Mutating a minibinder against a putative nucleotidyltransferase

The target is a putative nucleotidyltransferase from Desulfosporosinus.

Target sequence: MKGGIRITSIETKLLHRLEHLDEGQKNELLEFADGLIKSKGLPPVQDVLSLEDIKNTIVPYCTEYPIRKIGIFGSYARGEADEESDIDLVIEFDGEIGLLAFSGLKARLETSLKRKVDLAEPVTMFERIRTNMEKEVIVIYEKNNNDTCS

Starting binder sequence: SYFEKLIEAFEKAEKGGEEELEEFYEAAEEYKEFLLEEAEENGLEEEELAQQKIEFAHDLLLALEVIKESKFRKRYWKKLRKEIKEYQELIAQ

Co-folded model of the target and the binder:
Amino acid sequence: MKGGIRITSIETKLLHRLEHLDEGQKNELLEFADGLIKSKGLPPVQDVLSLEDIKNTIVPYCTEYPIRKIGIFGSYARGEADEESDIDLVIEFDGEIGLLAFSGLKARLETSLKRKVDLAEPVTMFERIRTNMEKEVIVIYEKNNNDTCS
Amino acid sequence: SYFEKLIEAFEKAEKGGEEELEEFYEAAEEYKEFLLEEAEENGLEEEELAQQKIEFAHDLLLALEVIKESKFRKRYWKKLRKEIKEYQELIAQ
Repeated sequence: MKGGIRITSIETKLLHRLEHLDEGQKNELLEFADGLIKSKGLPPVQDVLSLEDIKNTIVPYCTEYPIRKIGIFGSYARGEADEESDIDLVIEFDGEIGLLAFSGLKARLETSLKRKVDLAEPVTMFERIRTNMEKEVIVIYEKNNNDTCS
Repeated sequence: SYFEKLIEAFEKAEKGGEEELEEFYEAAEEYKEFLLEEAEENGLEEEELAQQKIEFAHDLLLALEVIKESKFRKRYWKKLRKEIKEYQELIAQ
């Protein structure tokens, strides 16, 4: 890594230094930066959610609604999400759910995750989209998940 | 009445396009505002039926956002028609 002749901003210098750090060390820098932001009285910076954070936020709803299975697909499943990405969820219920209850659940998830949520049932997806979703989906909840099938 | 206007807008939106859907959304907002004002003016904010009506109108607005994203999927319109009929039965008691 040799530019040699470039005029570099402080941001460029920081990026250069990050190339020498492992993920744990980078996390320590993020914590320090968050502390500086907090000490200035500024609100926390909102980042891309981890799949674990999404899962932990969603799982409590799985006891309140008749949910059989939920998966994550799209940019979050592919590891391509940014801070502006929607969270794409595919959901299956035990039996039929009304549109009003479905829409209420979507809105509650959006409030809890502080992101737009694209909540879809497999039966409402176009075939091409469903096929692509099935290739990448990460299941985060499944009711009565056992391996007794043989 | 506001409810009759809502039903007329629903029937147009079910058969129409994006303009009719937007008119239905506006009718639902007006219905919700009417219900809130009616409950406040008559001291009904804690009355169960008034709360159920307001909740229906709120959830209807959320459901219309879902329909808008799905671009008029016939399955969602069928569900909504059934739910509107259930609401009609509730308020007729």

All structures and binding effects described here come from computation rather than measurement.

Trial 1. Binder residue A63, in helix 3, rests against the target's L99. How does A63G compare with the parent sequence, meaning the best design so far, which is initially the starting binder?

Result: A63G is a poorer predicted binder and is dropped. The variant has no reliably modelled position on the target. Glycine removes the methyl group that meets L99 and tends to loosen helices, and either effect could explain the loss.

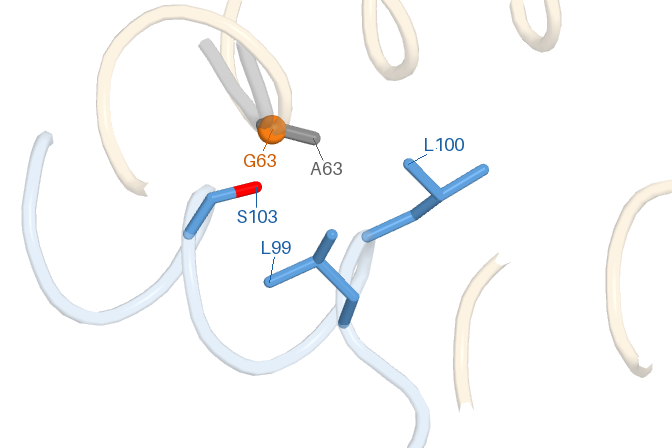
A63G is shown near target L99, L100 and S103, with the old side chain in gray, the new one in orange and target residues in blue. Each close-up shows one of several predicted models, with close polar atoms joined by dashes; the text follows the consensus of the predictions, so the two can differ.

Trial 2. In binder helix 4, E83 lies against target G98, L99 and L100 and hydrogen bonds to the backbone of both leucines. What does E83T do?

Result: E83T is predicted to diminish binding greatly and is discarded. No dependable bound arrangement emerges. The target's leucines sit at the start of a helix, where exposed backbone NH groups suit a carboxylate. Threonine, short and uncharged, probably cannot fill that role.

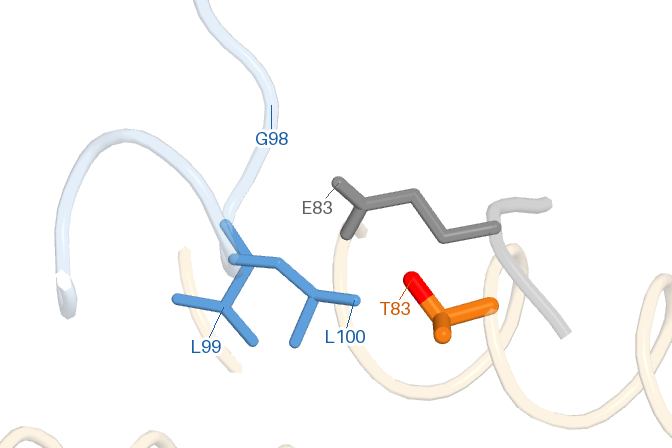
E83T is shown with target G98, L99 and L100.

Trial 3. E83K puts lysine in place of the same glutamate, which bonds to the backbone of target L99 and L100. How does the design fare?

Result: This is a much poorer predicted binder, with an uncertain placement, so E83 stays. Lysine has the length, but it donates hydrogen bonds where an acceptor seems needed, and its positive charge is likely unwelcome at the start of a helix.

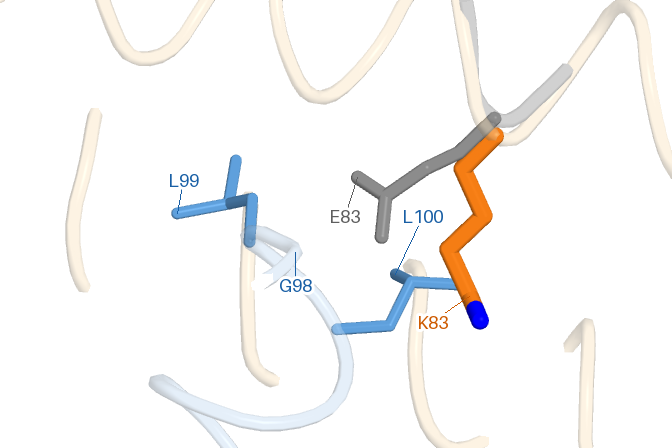
E83K, laid onto the parent sequence's pose, is shown with target G98, L99 and L100.

Trial 4. Binder L60, in helix 3, only grazes target L100. What follows from L60F?

Result: Predicted binding diminishes sharply, and the mutation is rejected. The complex cannot be modelled with confidence. Such a marginal contact does not explain the loss, though a rigid ring may crowd the binder's own helices or the neighboring interface.

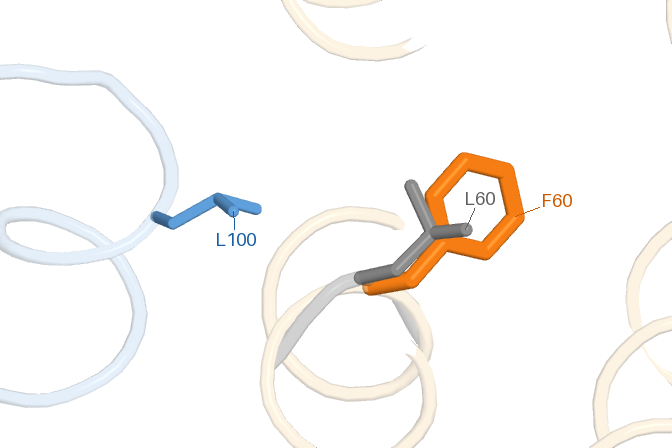
L60F is shown with target L100.

Trial 5. A63V changes the helix 3 alanine that meets target L99 to valine. What is the expected effect?

Result: A63V is predicted to diminish binding severely, so alanine remains. The variant finds no convincing placement. Valine branches close to the backbone and may be too wide for this spot. With glycine also unfavorable, the space seems closely matched to a methyl group.

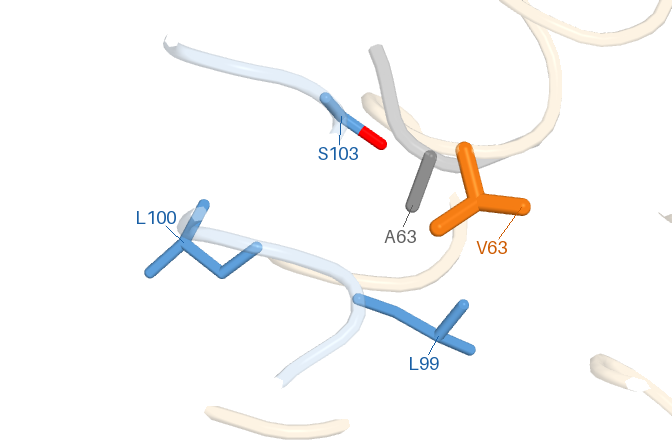
A63V is shown with target L99, L100 and S103.

Trial 6. Binder L62, in helix 3, contacts target A107, while binder E83 bonds to the backbone of target L99 and L100. How does L62H+E83L perform?

Result: The pair makes a far poorer predicted binder and is not kept. Its bound position is unresolved. Leucine at 83 cannot accept the backbone hydrogen bonds, and histidine brings a polar ring to a nonpolar contact. The earlier replacements of E83 suggest that losing the acid could suffice, but the two effects cannot be separated.

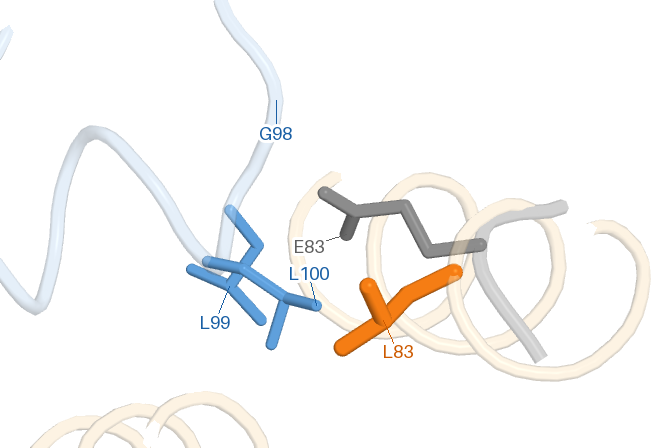
E83L, laid onto the parent sequence's pose, is shown with target G98, L99 and L100.

Trial 7. Further along binder helix 3, V66 sits against target S103 and I67 against target L99. What happens with V66R+I67H?

Result: Together they are predicted to diminish binding greatly, and both are dropped. No trustworthy complex is obtained. Larger polar side chains probably disrupt the nonpolar packing, and arginine may also be repelled by the target's nearby K106 and K116. Neither mutation can be blamed individually.

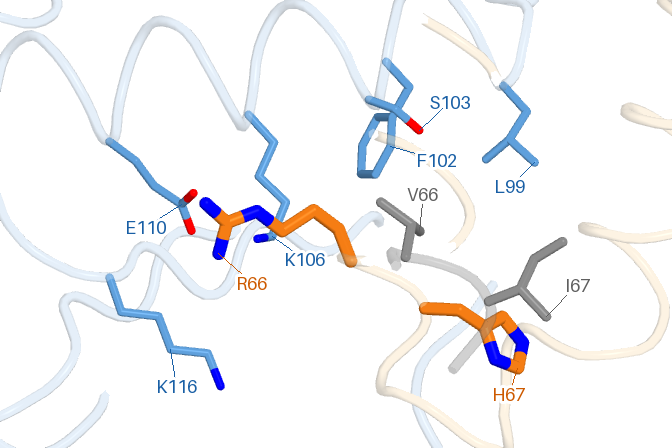
V66R+I67H, laid onto the parent sequence's pose, is shown with target L99, F102, S103, K106, E110 and K116.

Trial 8. Binder E69, in helix 3, forms salt bridges with target K106 and K116. What does E69L do to predicted binding?

Result: It is essentially unchanged, and the parent sequence keeps E69. The leucine loses the salt bridges and only brushes K116. These charge pairs apparently add little, perhaps because water competes well for charged groups at the edge of an interface.

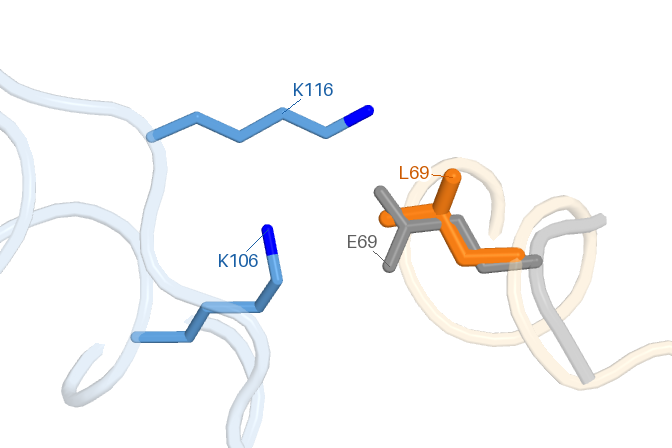
E69L is shown with target K106 and K116.

Trial 9. In binder helix 4, E83 contacts target G98, L99 and L100, with hydrogen bonds to the leucines' backbone, while I91 has no persistent contact with the target. How does E83D+I91V compare?

Result: E83D+I91V is a better predicted binder and becomes the parent sequence. D83 keeps the backbone hydrogen bonds and the contacts with G98 and L100, though it no longer packs against L99. V91 remains off the interface. Keeping a carboxylate probably preserves the anchor, but the gain cannot be assigned to either mutation alone.

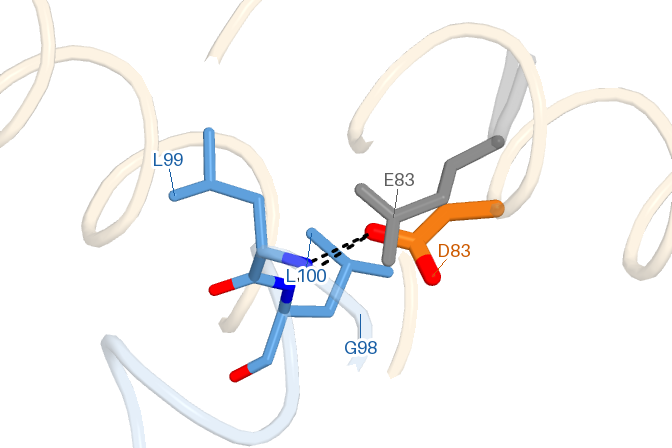
E83D is shown with target G98, L99 and L100.

Trial 10. Binder D59, in helix 3, lies against the side of target L100. What comes of D59L?

Result: D59L is predicted to boost binding greatly and is carried forward. L59 contacts the same target leucine, so the difference is likely one of chemistry. Aspartate must shed water to sit against a hydrocarbon side chain, whereas leucine gains from burial there. Leucine also favors a helix more strongly.

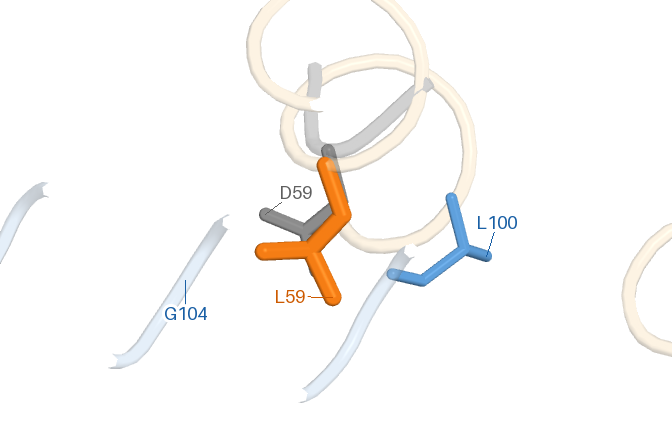
D59L is shown with target L100 and G104.

Trial 11. A63P introduces proline into binder helix 3, where alanine touches target L99. How does this variant fare?

Result: It is a much poorer predicted binder and is set aside. Its placement on the target is unreliable. Proline lacks the backbone NH needed for helical hydrogen bonding, so it probably distorts the helix that carries much of the interface.

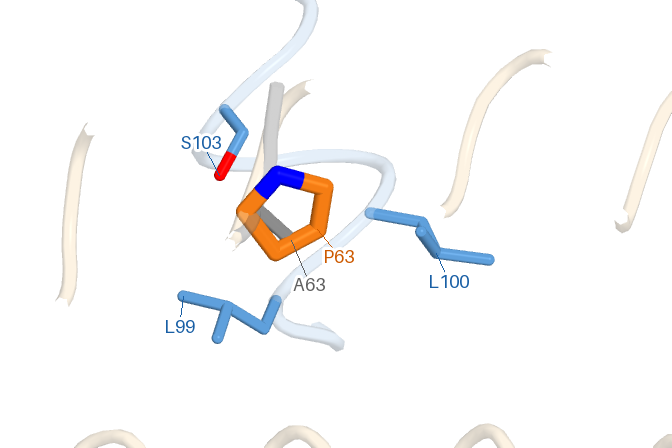
A63P is shown with target L99, L100 and S103.

Trial 12. Binder R73, early in helix 4, hydrogen bonds to the backbone of target T124. What is the effect of R73N?

Result: Predicted binding stays about level, and R73 is retained. The shorter asparagine loses the hydrogen bond and makes only glancing contact with T124. A bond made by a long, flexible side chain may be worth little once the cost of holding it still is paid.

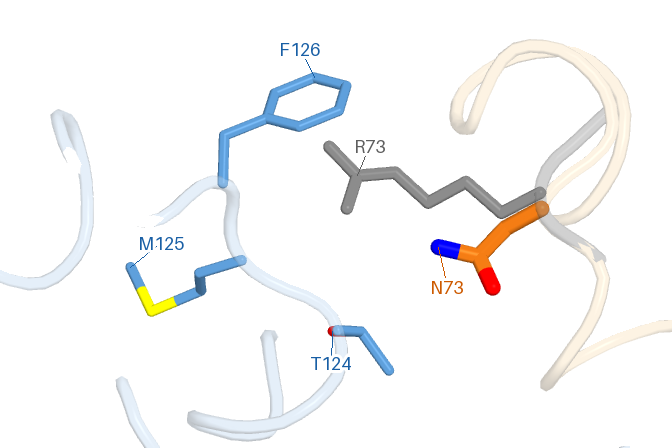
R73N is shown with target T124, M125 and F126.

Trial 13. Binder L62 meets target A107, and binder R75, in helix 4, rests on target V123. What does L62Q+R75K do?

Result: The combination is predicted to diminish binding sharply and is rejected. Q62 only skims target S103, G104 and A107, while K75 hydrogen bonds to the backbone of V123 and leans on T124. The loss of nonpolar packing at 62 is a plausible cause, although this trial does not isolate it.

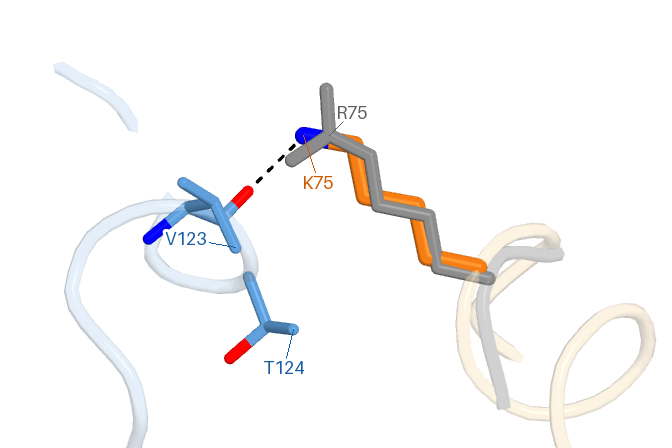
R75K is shown with target V123 and T124.

Trial 14. L62F exchanges the helix 3 leucine that contacts target A107 for phenylalanine. How does it compare with the parent sequence?

Result: L62F is a poorer predicted binder, so leucine stays. F62 touches target S103 as well as A107, and the contacts alone do not account for the decline. A flat, stiff ring may fit these small helical residues less comfortably than leucine does.

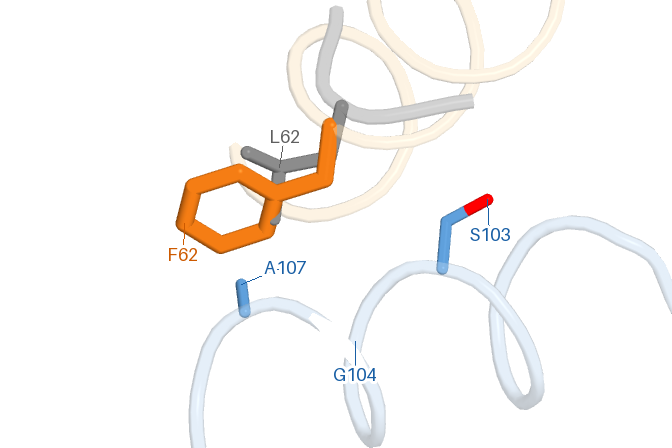
L62F is shown with target S103, G104 and A107.

Trial 15. R75Y replaces the helix 4 arginine lying against target V123. What is the predicted outcome?

Result: R75Y is predicted to boost binding and joins the parent sequence. Y75 packs against target V123 and T124 and hydrogen bonds to target E121. Elsewhere, binder V66 gains contact with target L99, while salt bridges from binder E69 to target K106 and from binder K79 to target E121 disappear. Tyrosine likely suits this loop because its ring covers nonpolar surface while its hydroxyl reaches the acid.

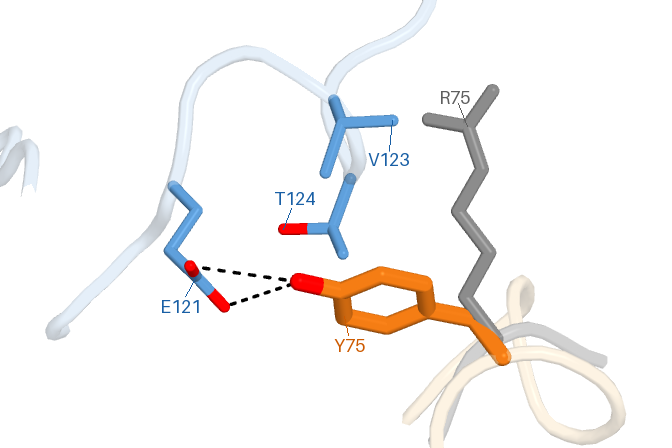
R75Y is shown with target E121, V123 and T124.

Trial 16. Binder L49, in helix 3, has no lasting target contact. Binder D83 touches target G98 and L100 and bonds to the backbone of L99 and L100. What happens with L49K+D83E?

Result: Predicted binding is much the same, and neither mutation is adopted. K49 stays off the interface, while E83 keeps the backbone hydrogen bonds and regains packing against L99. Either acid appears to serve, which cautions against crediting aspartate alone for the gain in trial 9, though L49K could mask a difference.

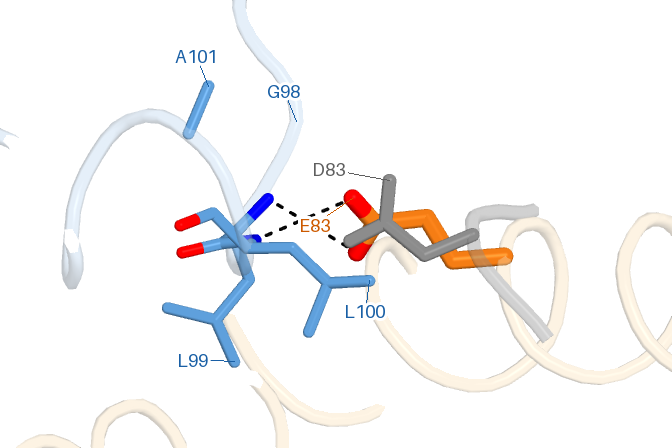
D83E is shown with target G98, L99, L100 and A101.

Trial 17. A63L places leucine at the helix 3 position where alanine meets target L99. How does the design respond?

Result: Predicted binding diminishes steeply, and A63 is kept. No credible bound arrangement is found. Leucine is both nonpolar and comfortable in helices, so size is the likely problem: it would hold the binder's helix away from the target.

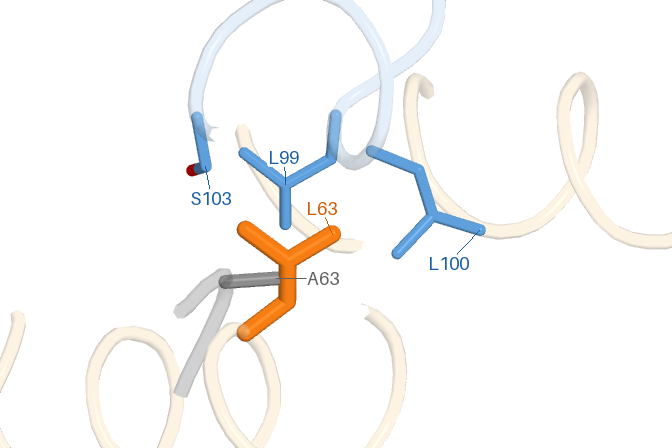
A63L is shown with target L99, L100 and S103.

Trial 18. Binder L60 makes only a light contact with target L100. What does L60M do?

Result: L60M leaves predicted binding about where it was and is not carried forward. M60 also just grazes L100, and binder L80 gains contact with that residue to no clear benefit. Flexible methionine can probably adapt to a space that phenylalanine could not.

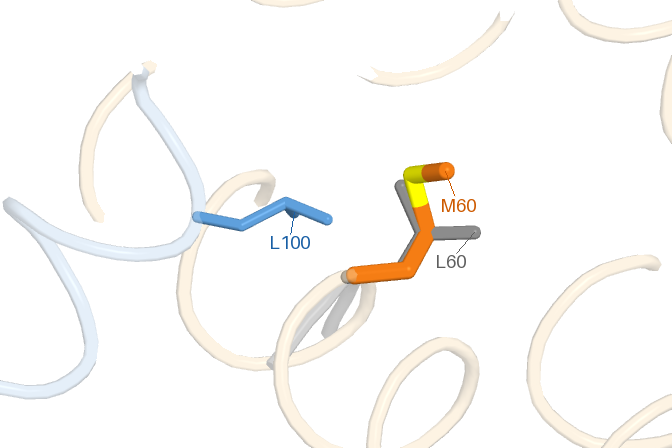
L60M is shown with target L100.

The best design overall comes from trial 15 and carries D59L+R75Y+E83D+I91V. It is a far better predicted binder than the starting design, and its interface is modelled with confidence.

Final binder sequence: SYFEKLIEAFEKAEKGGEEELEEFYEAAEEYKEFLLEEAEENGLEEEELAQQKIEFAHLLLLALEVIKESKFRKYYWKKLRKDIKEYQELVAQ

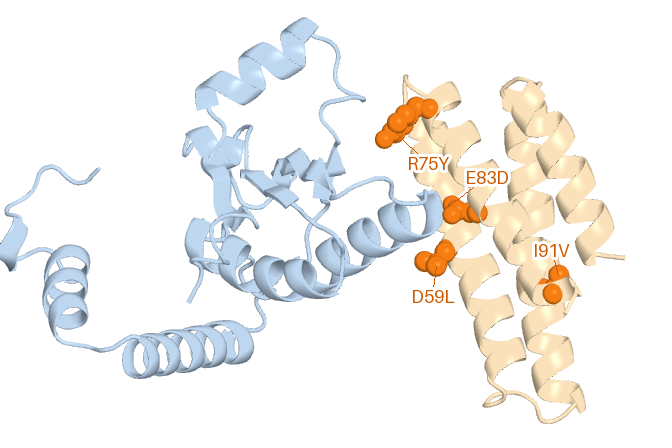
The whole final complex is shown with the target in pale blue, the binder in pale orange and the side chains that differ from the start as orange spheres.

The predictions favor a binder that surrounds target L99 and L100 with nonpolar side chains while offering an acid to their backbone. Binder position 83 supplies that acid, as aspartate or glutamate. Binder F56 and L59 cover L100, with leucine at 59 giving the largest predicted gain, and A63, V66, I67 and Y76 gather around L99. Alanine is preferred at 63, and leucine at 62 against target S103 and A107.

Along the target loop from E121 to F126, the predictions favor tyrosine at binder position 75, pairing a ring with a hydrogen bond. Binder K71 and F72 also contact this loop, while K79 bonds to the backbone of target I97 and K82 pairs with target E96, though none of these is tested by mutation. The salt bridges of binder E69 and the hydrogen bond of binder R73 appear dispensable.

The changes predicted to be worth avoiding are loss of the acid at 83, a return to aspartate at 59, glycine, proline or extra bulk at 63, and phenylalanine at 60 or 62. Polar replacements at 62, 66 and 67 also look unfavorable, although they are tried only in pairs of mutations.